# Substitutions at the interface of an antibody Fv with YgdB

The binder covers a patch of YgdB strands and neighbouring loops, where leucine, proline and cysteine side chains lie among polar and charged ones. All structures and outcomes here are computational predictions rather than measurements.

Target: MKAQGNSALGMVLIIMLTGGITLHASRDMLTQGMRGVADEQRFIQGFWQAQSALQWGLTLQWPEQPPLFCQQENQYGWQSCLQRTADDKGLLKGEDRTGEMALWRWVRVQGSTIHPLPQGWIDYCPLAASEQCF

Starting Fv: VH: QVQLVQSGAEVKKPGASVKVSCKAFGYTFTTNLIHWVRQAPGQGLEWVGWILPSLDYARYAQKFQGRVTMTRDTSISTAYMELSRLRSDDTAVYYCARTRSYINGKLSSWGQGTMVTVSS VL: DIQMTQSPSSVSASVGDRVTIACQASQYINENVNWYQQRPGKAPQLLIYAADVLRSGVPSRFSGSGSGTDFTLTINSLQPEDFATYYCQQYDNQTATFGGGTKLEIK

In silico complex, binder last:
């Protein structure tokens, strides 16, 4: 019954190898899943911060010089930048604290104050030539 | 892939000027800040200033205000830094570096450096 | 304007050691700190931005922390390629200032 004994030992070895491989693969899949959730949370937080940065920027006073000026919110670290274009118009940019997420909005500029124009936020720089974006 | 290629080494006398170039490849030149950072031999990094090519607008460190001028030529994707009234303590490697984000100043791509030697 | 005081100026360590480098700002700068590595004869390379965000491609043994005025760079389990000079850099108020540097040497 040597074949039966060898078969039992072989079965135990296969079970242990299969179990090891399965545990390793399960760990890898869980790690990838947790990274995916963290990446989605980072994107959602970035988007929320960029939107908040735009709304916060609309409440600020902006110096009339220079033509590009940025301000940073102290608690959350998001930032807003105003690029004065021509005449009484500007482009407001909102960024999350890392600068990886940005949203834009057209504004009317009246001295040191700004007012939103009807277009809402934009997820790309709307200037005609990409070379004019900051 | 992003690449910044700088002009060659320069030897200058005190009182002269130097103009270092930085040609950009692999990204949209006008929308990224170009910073200039120098490093004297055996010393640390020192920020000189930045230029935003799209607006032809620059900011300089106070130490260099009045002696440095940063310009660019968008047709050839090249930034320039000119330093006047050179002194021996201006001897350094001058780097250009770019950042995409205006706020966080992350200098993600650097040129190879340009050695400027000021000696009598 | 804003000064960055970096310490220590040099540190001697062995492969596998854990190293912590500190940087202190002269005023509140939120998380507006970046960290750079510079190998001899090479341009600096960005490691960490916004105090704690690892640049893509940087090994996970590098980490950054801090807010306000006090910031740290930590390297866990040093590798031979990590022996270099490290700089902190503030980016607040649209200007920049580097720390004095920390030279990391093999013991």
């Amino acid at each position: 019954m040597k074949a039966q004994g060898n078969s039992a030992l072989g079965m135990v070895l296969i079970i242990m190898l299969t179990g090891g491989i399965t545990l390793h693969a399960s760990r890898d899949m869980l790690t990838q899943g947790m990274r995916g959730v963290a990446d989605e949370q980072r994107f959602i937080q970035g988007f929320w911060q960029a939107q908040s940065a735009l709304q916060w920027g609309l409440t600020l006073q902006w110096p009339e010089q220079p033509p590009l000026f940025c301000q940073q919110e102290n608690q959350y670290g998001w930032q807003s930048c105003l690029q004065r274009t021509a005449d009484d118009k500007g482009l407001l940019k909102g960024e999350d604290r890392t600068g990886e997420m940005a949203l834009w909005r057209w504004v009317r500029v009246q001295g040191s104050t700004i007012h939103p124009l009807p277009q809402g936020w934009i997820d790309y720089c709307p200037l005609a030539a990409s070379e004019q974006c900051f | 892939q992003v690449q910044l290629v700088q002009s060659g080494a320069e030897v200058k006398k005190p009182g002269a000027s130097v103009k270092v170039s930085c040609k950009a490849f692999g990204y949209t030149f006008t929308t990224n800040l170009i910073h200039w950072v120098r490093q004297a031999p055996g010393q640390g990094l020192e920020w000189v200033g930045w230029i935003l090519p799209s607006l032809d607008y620059a900011r300089y460190a106070q130490k260099f205000q009045g002696r440095v001028t940063m310009t660019r030529d968008t047709s050839i994707s090249t930034a320039y830094m000119e330093l006047s009234r050179l002194r021996s303590d201006d001897t350094a490697v001058y780097y250009c570096a770019r950042t995409r984000s205006y706020i966080n100043g992350k200098l993600s791509s650097w040129g190879q450096g340009t050695m400027v030697t000021v000696s009598s | 304007d804003i000064q960055m005081t970096q310490s220590p100026s040099s540190v001697s360590a062995s492969v596998g050691d854990r190293v912590t480098i500190a940087c202190q700002a002269s005023q509140y700068i939120n998380e507006n700190v970046n960290w750079y590595q510079q190998r001899p004869g090479k341009a600096p390379q960005l490691l960490i931005y916004a105090a704690d965000v690892l640049r893509s491609g940087v090994p996970s043994r590098f980490s950054g922390s801090g807010s306000g005025t006090d910031f740290t760079l930590t390297i866990n389990s040093l590798q031979p390629e990590d022996f270099a000079t490290y700089y902190c850099q503030q980016y607040d108020n649209q200007t920049a200032t580097f720390g004095g540097g920390t030279k990391l040497e093999i013991k």

Numbering is sequential along each chain, not by an antibody scheme. Binder residues are marked heavy or light; all others belong to YgdB.

## Design 1

Against the starting Fv, heavy L52Y/Y102P with light E31M/N93D is predicted to give a better binder. Heavy Y52 packs against target L68, which the leucine only grazes, and hydrogen-bonds to Q83. Heavy P102 keeps the L68 contact but gives up C70 and C81. Light M31 rests on R97, while light position 93 makes no lasting contact before or after. Tyrosine's reach and hydroxyl may help at heavy 52, but no substitution is isolated. All four carry forward.

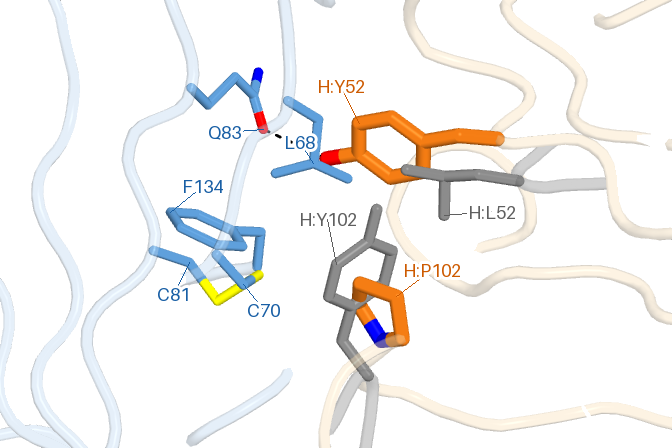
Heavy L52Y/Y102P near target L68, C70, C81 and Q83, with old side chains gray, new ones orange and target residues blue. The close-ups each come from a single predicted structure, whose polar contacts are dashed; the text follows the consensus of the predictions, so the two can differ.

## Design 2

Following heavy S54Y/R100Q/N104D with light Y49L, predicted binding falls below that of the best design so far. No reliable pose emerges. Leucine lacks the hydroxyl with which light Y49 bonds to target E100, one possible cause.

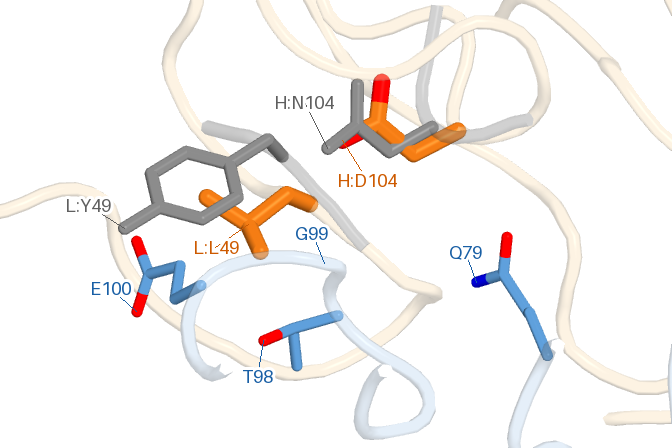
Heavy N104D and light Y49L near target Q79, T98, G99 and E100.

## Design 3

If we introduce heavy T31S/Y52L/P102L/N104S, modelled binding holds about steady. Heavy L52 loses the bond to target Q83, and heavy L102 trades L68 for C70. Heavy S31 gains a backbone hydrogen bond with E131, while heavy 104 stays marginal. Gains and losses may cancel, and nothing is kept.

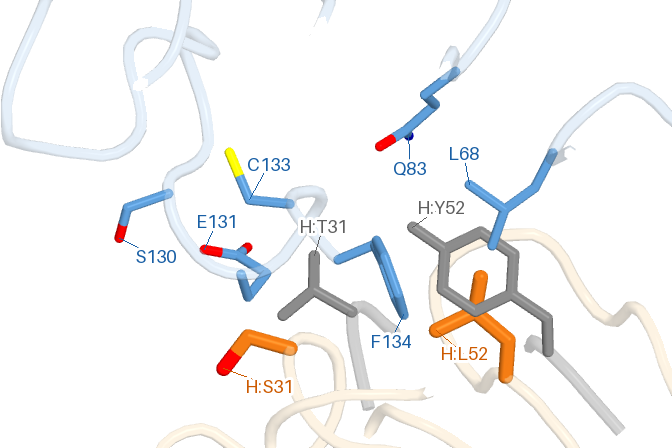
Heavy T31S/Y52L near target L68, Q83, E131 and F134.

## Design 4

The heavy I103A variant, modelled with the target, appears to be a stronger binder. Alanine still lies against target C70 and Q79 but no longer reaches C81. This suggests that the branched isoleucine is too bulky to sit comfortably against these strands. The substitution carries forward.

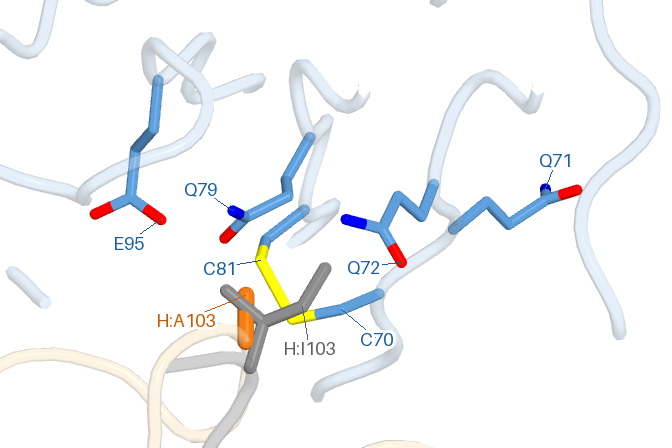
Heavy I103A near target C70, Q79 and C81.

## Design 5

Against the best design so far, heavy T28S/A103V with light D52Y/D92E is predicted to give a far poorer binder. Its placement is uncertain. Valine restores branching at heavy 103, and tyrosine cannot keep light D52's salt bridge to target R97; either could contribute.

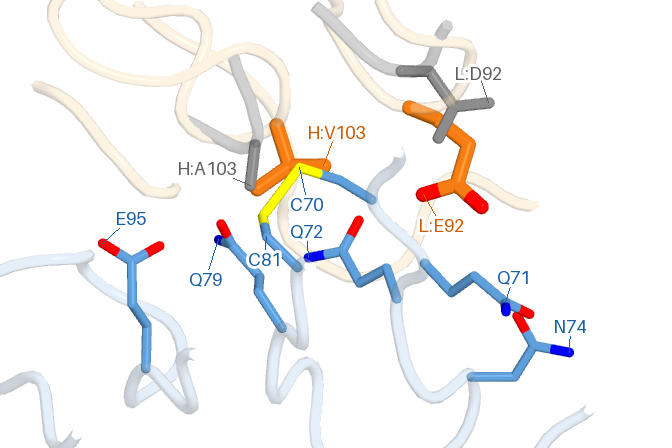
Heavy A103V and light D92E near target C70, Q72 and Q79.

## Design 6

Following heavy L55Y/Y57I/K106N with light D52W, computed binding is sharply reduced, with no dependable pose. The substitutions remove the charges that pair with target E100 and R97 and reshape the side chains covering P66 and P67. These effects cannot be separated.

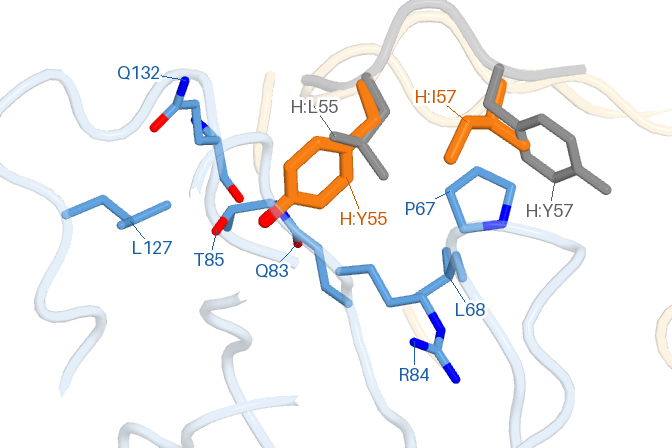
Heavy L55Y/Y57I, laid onto the earlier design's pose, near target P67, L68 and Q83.

## Design 7

If we introduce heavy T31S alone, expected binding stays about the same. Serine keeps threonine's contact with target C133 and adds hydrogen bonds to the backbone of E131 and C133. These may merely replace bonds to water, and the substitution is not kept.

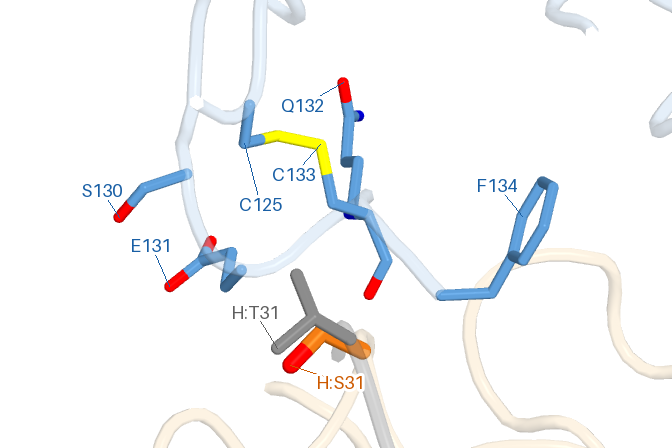
Heavy T31S near target E131, Q132 and C133.

## Design 8

The variant with heavy S54N and light Q94M is modelled as a stronger binder. Heavy N54 bonds to target Q83, whereas serine bonds to the backbone of E131 and Q132. Light M94 gives up a hydrogen bond to C70 but lies across both F69 and C70, plausibly a good setting for a flexible nonpolar chain. Heavy Y57 also gains contact with L68. Either substitution could be responsible, and both carry forward.

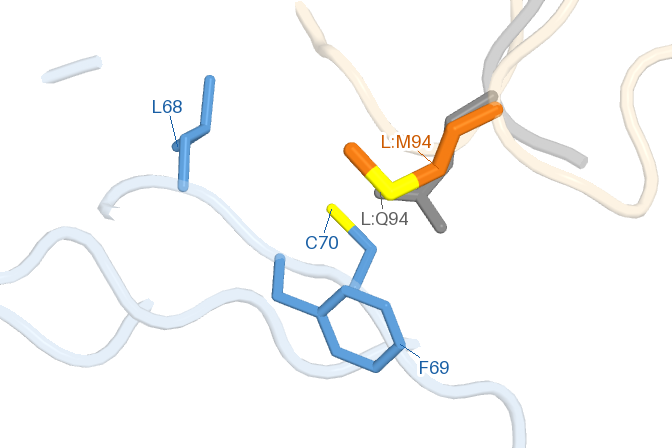
Light Q94M near target L68, F69 and C70.

## Design 9

Against the best design so far, heavy Y52Q/S101I with light N32Q/A50Q is predicted to give a much poorer binder. The original residues hydrogen-bond to target Q83, E95, Q72 and R97, respectively. Isoleucine's side chain cannot bond to E95, but the pose is too uncertain to show which change matters.

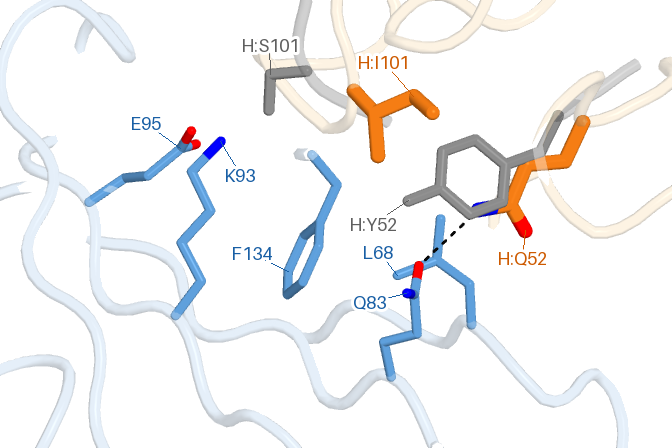
Heavy Y52Q/S101I near target L68, Q83 and E95.

## Design 10

Following heavy L33W/Y57M/K106Q with light Y49H, predicted binding drops steeply, and the Fv cannot be placed reliably. Replacing the tyrosines that cover target P67 and L68 (heavy Y57) and T98 and E100 (light Y49) is a plausible, unproven cause.

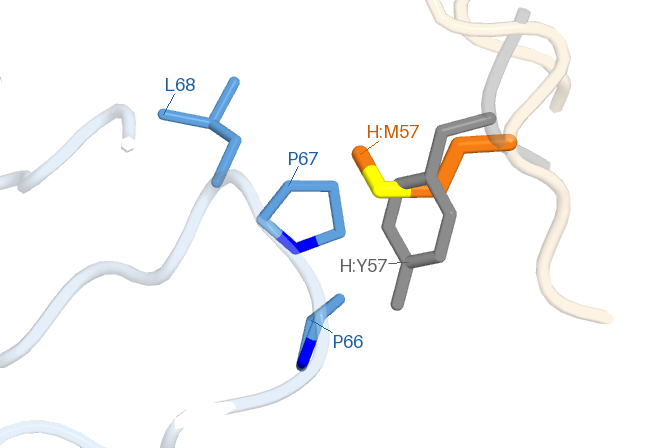
Heavy Y57M near target P66, P67 and L68.

## Design 11

If we introduce heavy L55K with light N32S, modelled binding is much looser. Heavy K55 keeps leucine's contact with target P67 but loses Q83, and the neighbouring heavy N54 loses its Q83 bond too. Light S32 still bonds to Q72. New hydrogen bonds elsewhere apparently do not compensate, which hints that the fit around Q83 matters, although neither substitution is tested alone.

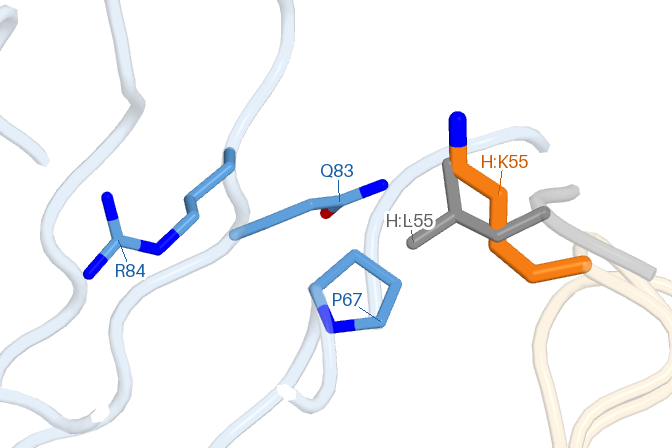
Heavy L55K near target P67, Q83 and R84.

## Design 12

The heavy T31V variant, modelled in the complex, seems little different as a binder. Threonine touches target E131, C133 and F134 and bonds to the C133 backbone, whereas valine holds no lasting contact. These interactions therefore appear to contribute little. Threonine stays.

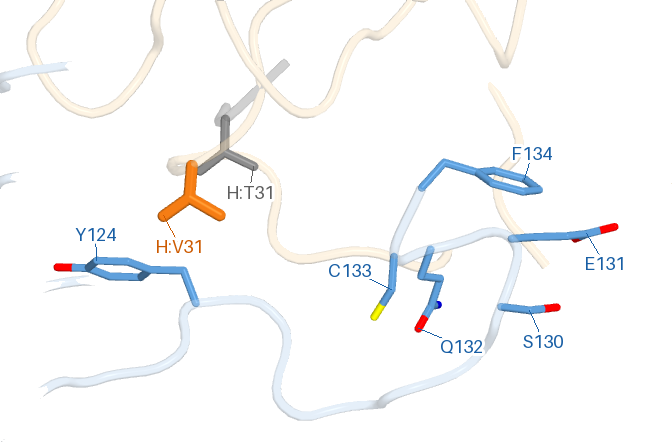
Heavy T31V near target E131, C133 and F134.

## Design 13

Against the best design so far, heavy S101N with light N32Y is predicted to give a far poorer binder. Heavy N101 retains the bond to target E95. Light Y32 exchanges the Q72 hydrogen bond for packing against Q72 and G77 and a bond to the E73 backbone. Meanwhile heavy N54 loses Q83, and heavy Y57 and heavy P102 lose L68, suggesting that the larger side chains shift the Fv.

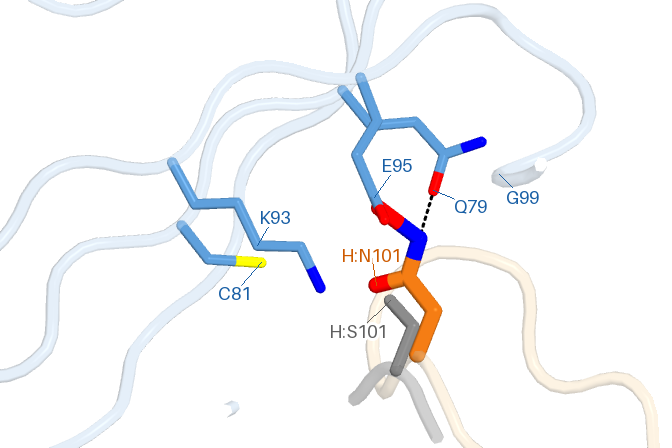
Heavy S101N near target Q79, K93 and E95.

## Design 14

Following heavy T31S/Y57D, computed binding is greatly reduced. Heavy S31 retains only its packing with target C133, and heavy D57 merely brushes the P67 and L68 surface that tyrosine covers. Since heavy T31S alone is neutral in design 7, albeit on an earlier background, the likelier cause is the short, charged aspartate facing a nonpolar patch.

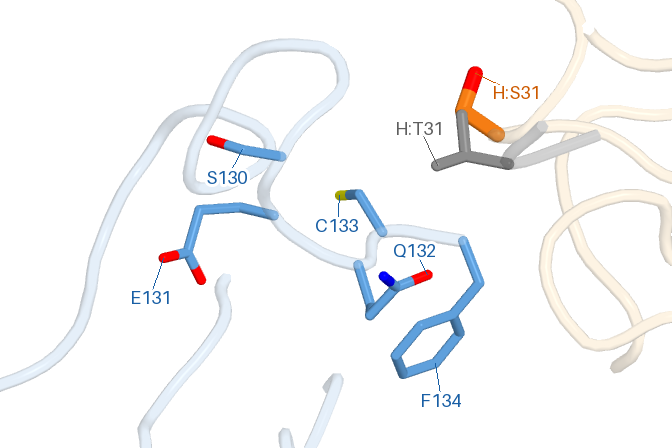
Heavy T31S near target E131, C133 and F134.

## Design 15

If we introduce heavy T31P/Y57F/P102M with light N30D, predicted binding is far looser. Beforehand, heavy P102 nestles among target L68, C70, C81 and F134, and light N30 bonds to Q72. A longer chain or a new charge could disturb these sites, but without a trustworthy pose the cause remains open.

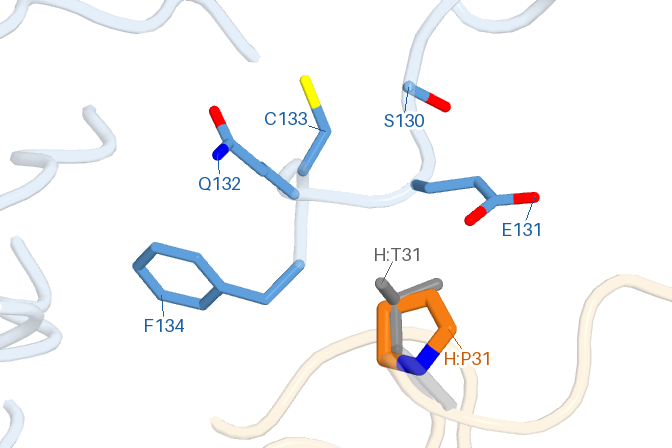
Heavy T31P, laid onto the earlier design's pose, near target E131, C133 and F134.

## Design 16

The heavy Y52L/N54T variant is modelled as a much weaker binder. Both positions lose their hydrogen bonds to target Q83: heavy L52 only skims L68, and heavy T54 rests on Q132. Heavy Y52L is also part of the neutral design 3, so its cost may depend on the accompanying residues.

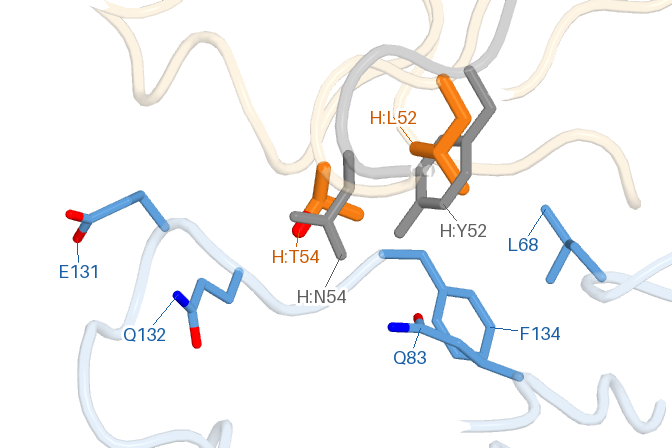
Heavy Y52L/N54T near target L68, Q83, Q132 and F134.

## Design 17

Against the best design so far, heavy S101K is predicted to give a far poorer binder. Serine hydrogen-bonds to target E95, and although lysine offers a complementary charge, no credible pose results. The site may be too tight for lysine, or nearby target K93 may repel it.

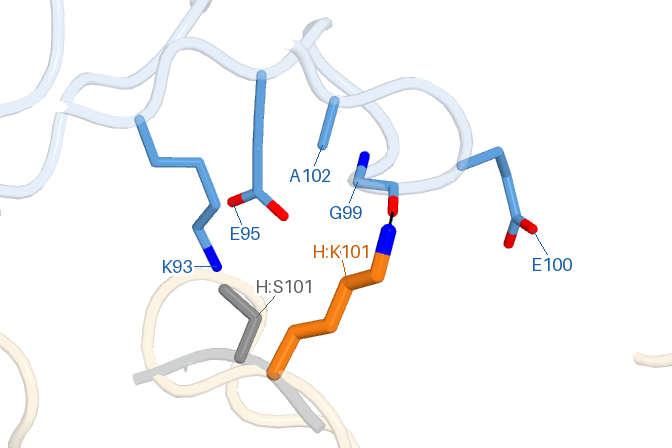
Heavy S101K near target K93, E95 and E100.

## What YgdB wants from a binder

Design 8 is the best overall and is predicted to bind far better than the start, with a confidently modelled interface. It carries heavy L52Y/S54N/Y102P/I103A and light E31M/N93D/Q94M.

Final Fv: VH: QVQLVQSGAEVKKPGASVKVSCKAFGYTFTTNLIHWVRQAPGQGLEWVGWIYPNLDYARYAQKFQGRVTMTRDTSISTAYMELSRLRSDDTAVYYCARTRSPANGKLSSWGQGTMVTVSS VL: DIQMTQSPSSVSASVGDRVTIACQASQYINMNVNWYQQRPGKAPQLLIYAADVLRSGVPSRFSGSGSGTDFTLTINSLQPEDFATYYCQQYDDMTATFGGGTKLEIK

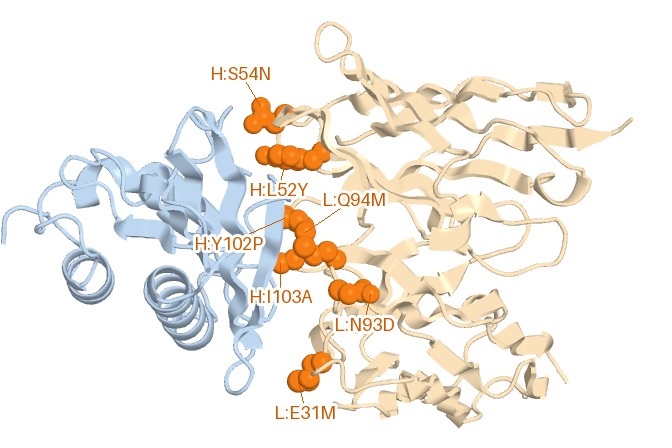
The final complex, with the target pale blue, the binder pale orange and side chains that differ from the start as orange spheres.

The predictions favor compact residues where the third heavy-chain binding loop meets the strands: serine at heavy 101 for target E95, proline at heavy 102 beside L68 and C81, and alanine at heavy 103 against C70 and Q79. Single substitutions support alanine over isoleucine at heavy 103 and serine over lysine at heavy 101.

The remaining preferences rest on combined substitutions and are less certain. The predictions favor aromatic or nonpolar cover for target P67 to C70, from heavy Y52, heavy L55, heavy Y57 and light M94, with hydrogen bonds to Q83 from heavy Y52 and heavy N54. They also favor keeping polar partners: light N32 for Q72, light Y49 for E100 and light D52 for R97.

Heavy 31 tolerates serine or valine, and extra hydrogen bonds there bring no predicted gain. The predictions argue against bulk at heavy 101 and 103, charge at heavy 57 and possibly heavy 55, and changes that give up the bonds to target Q83.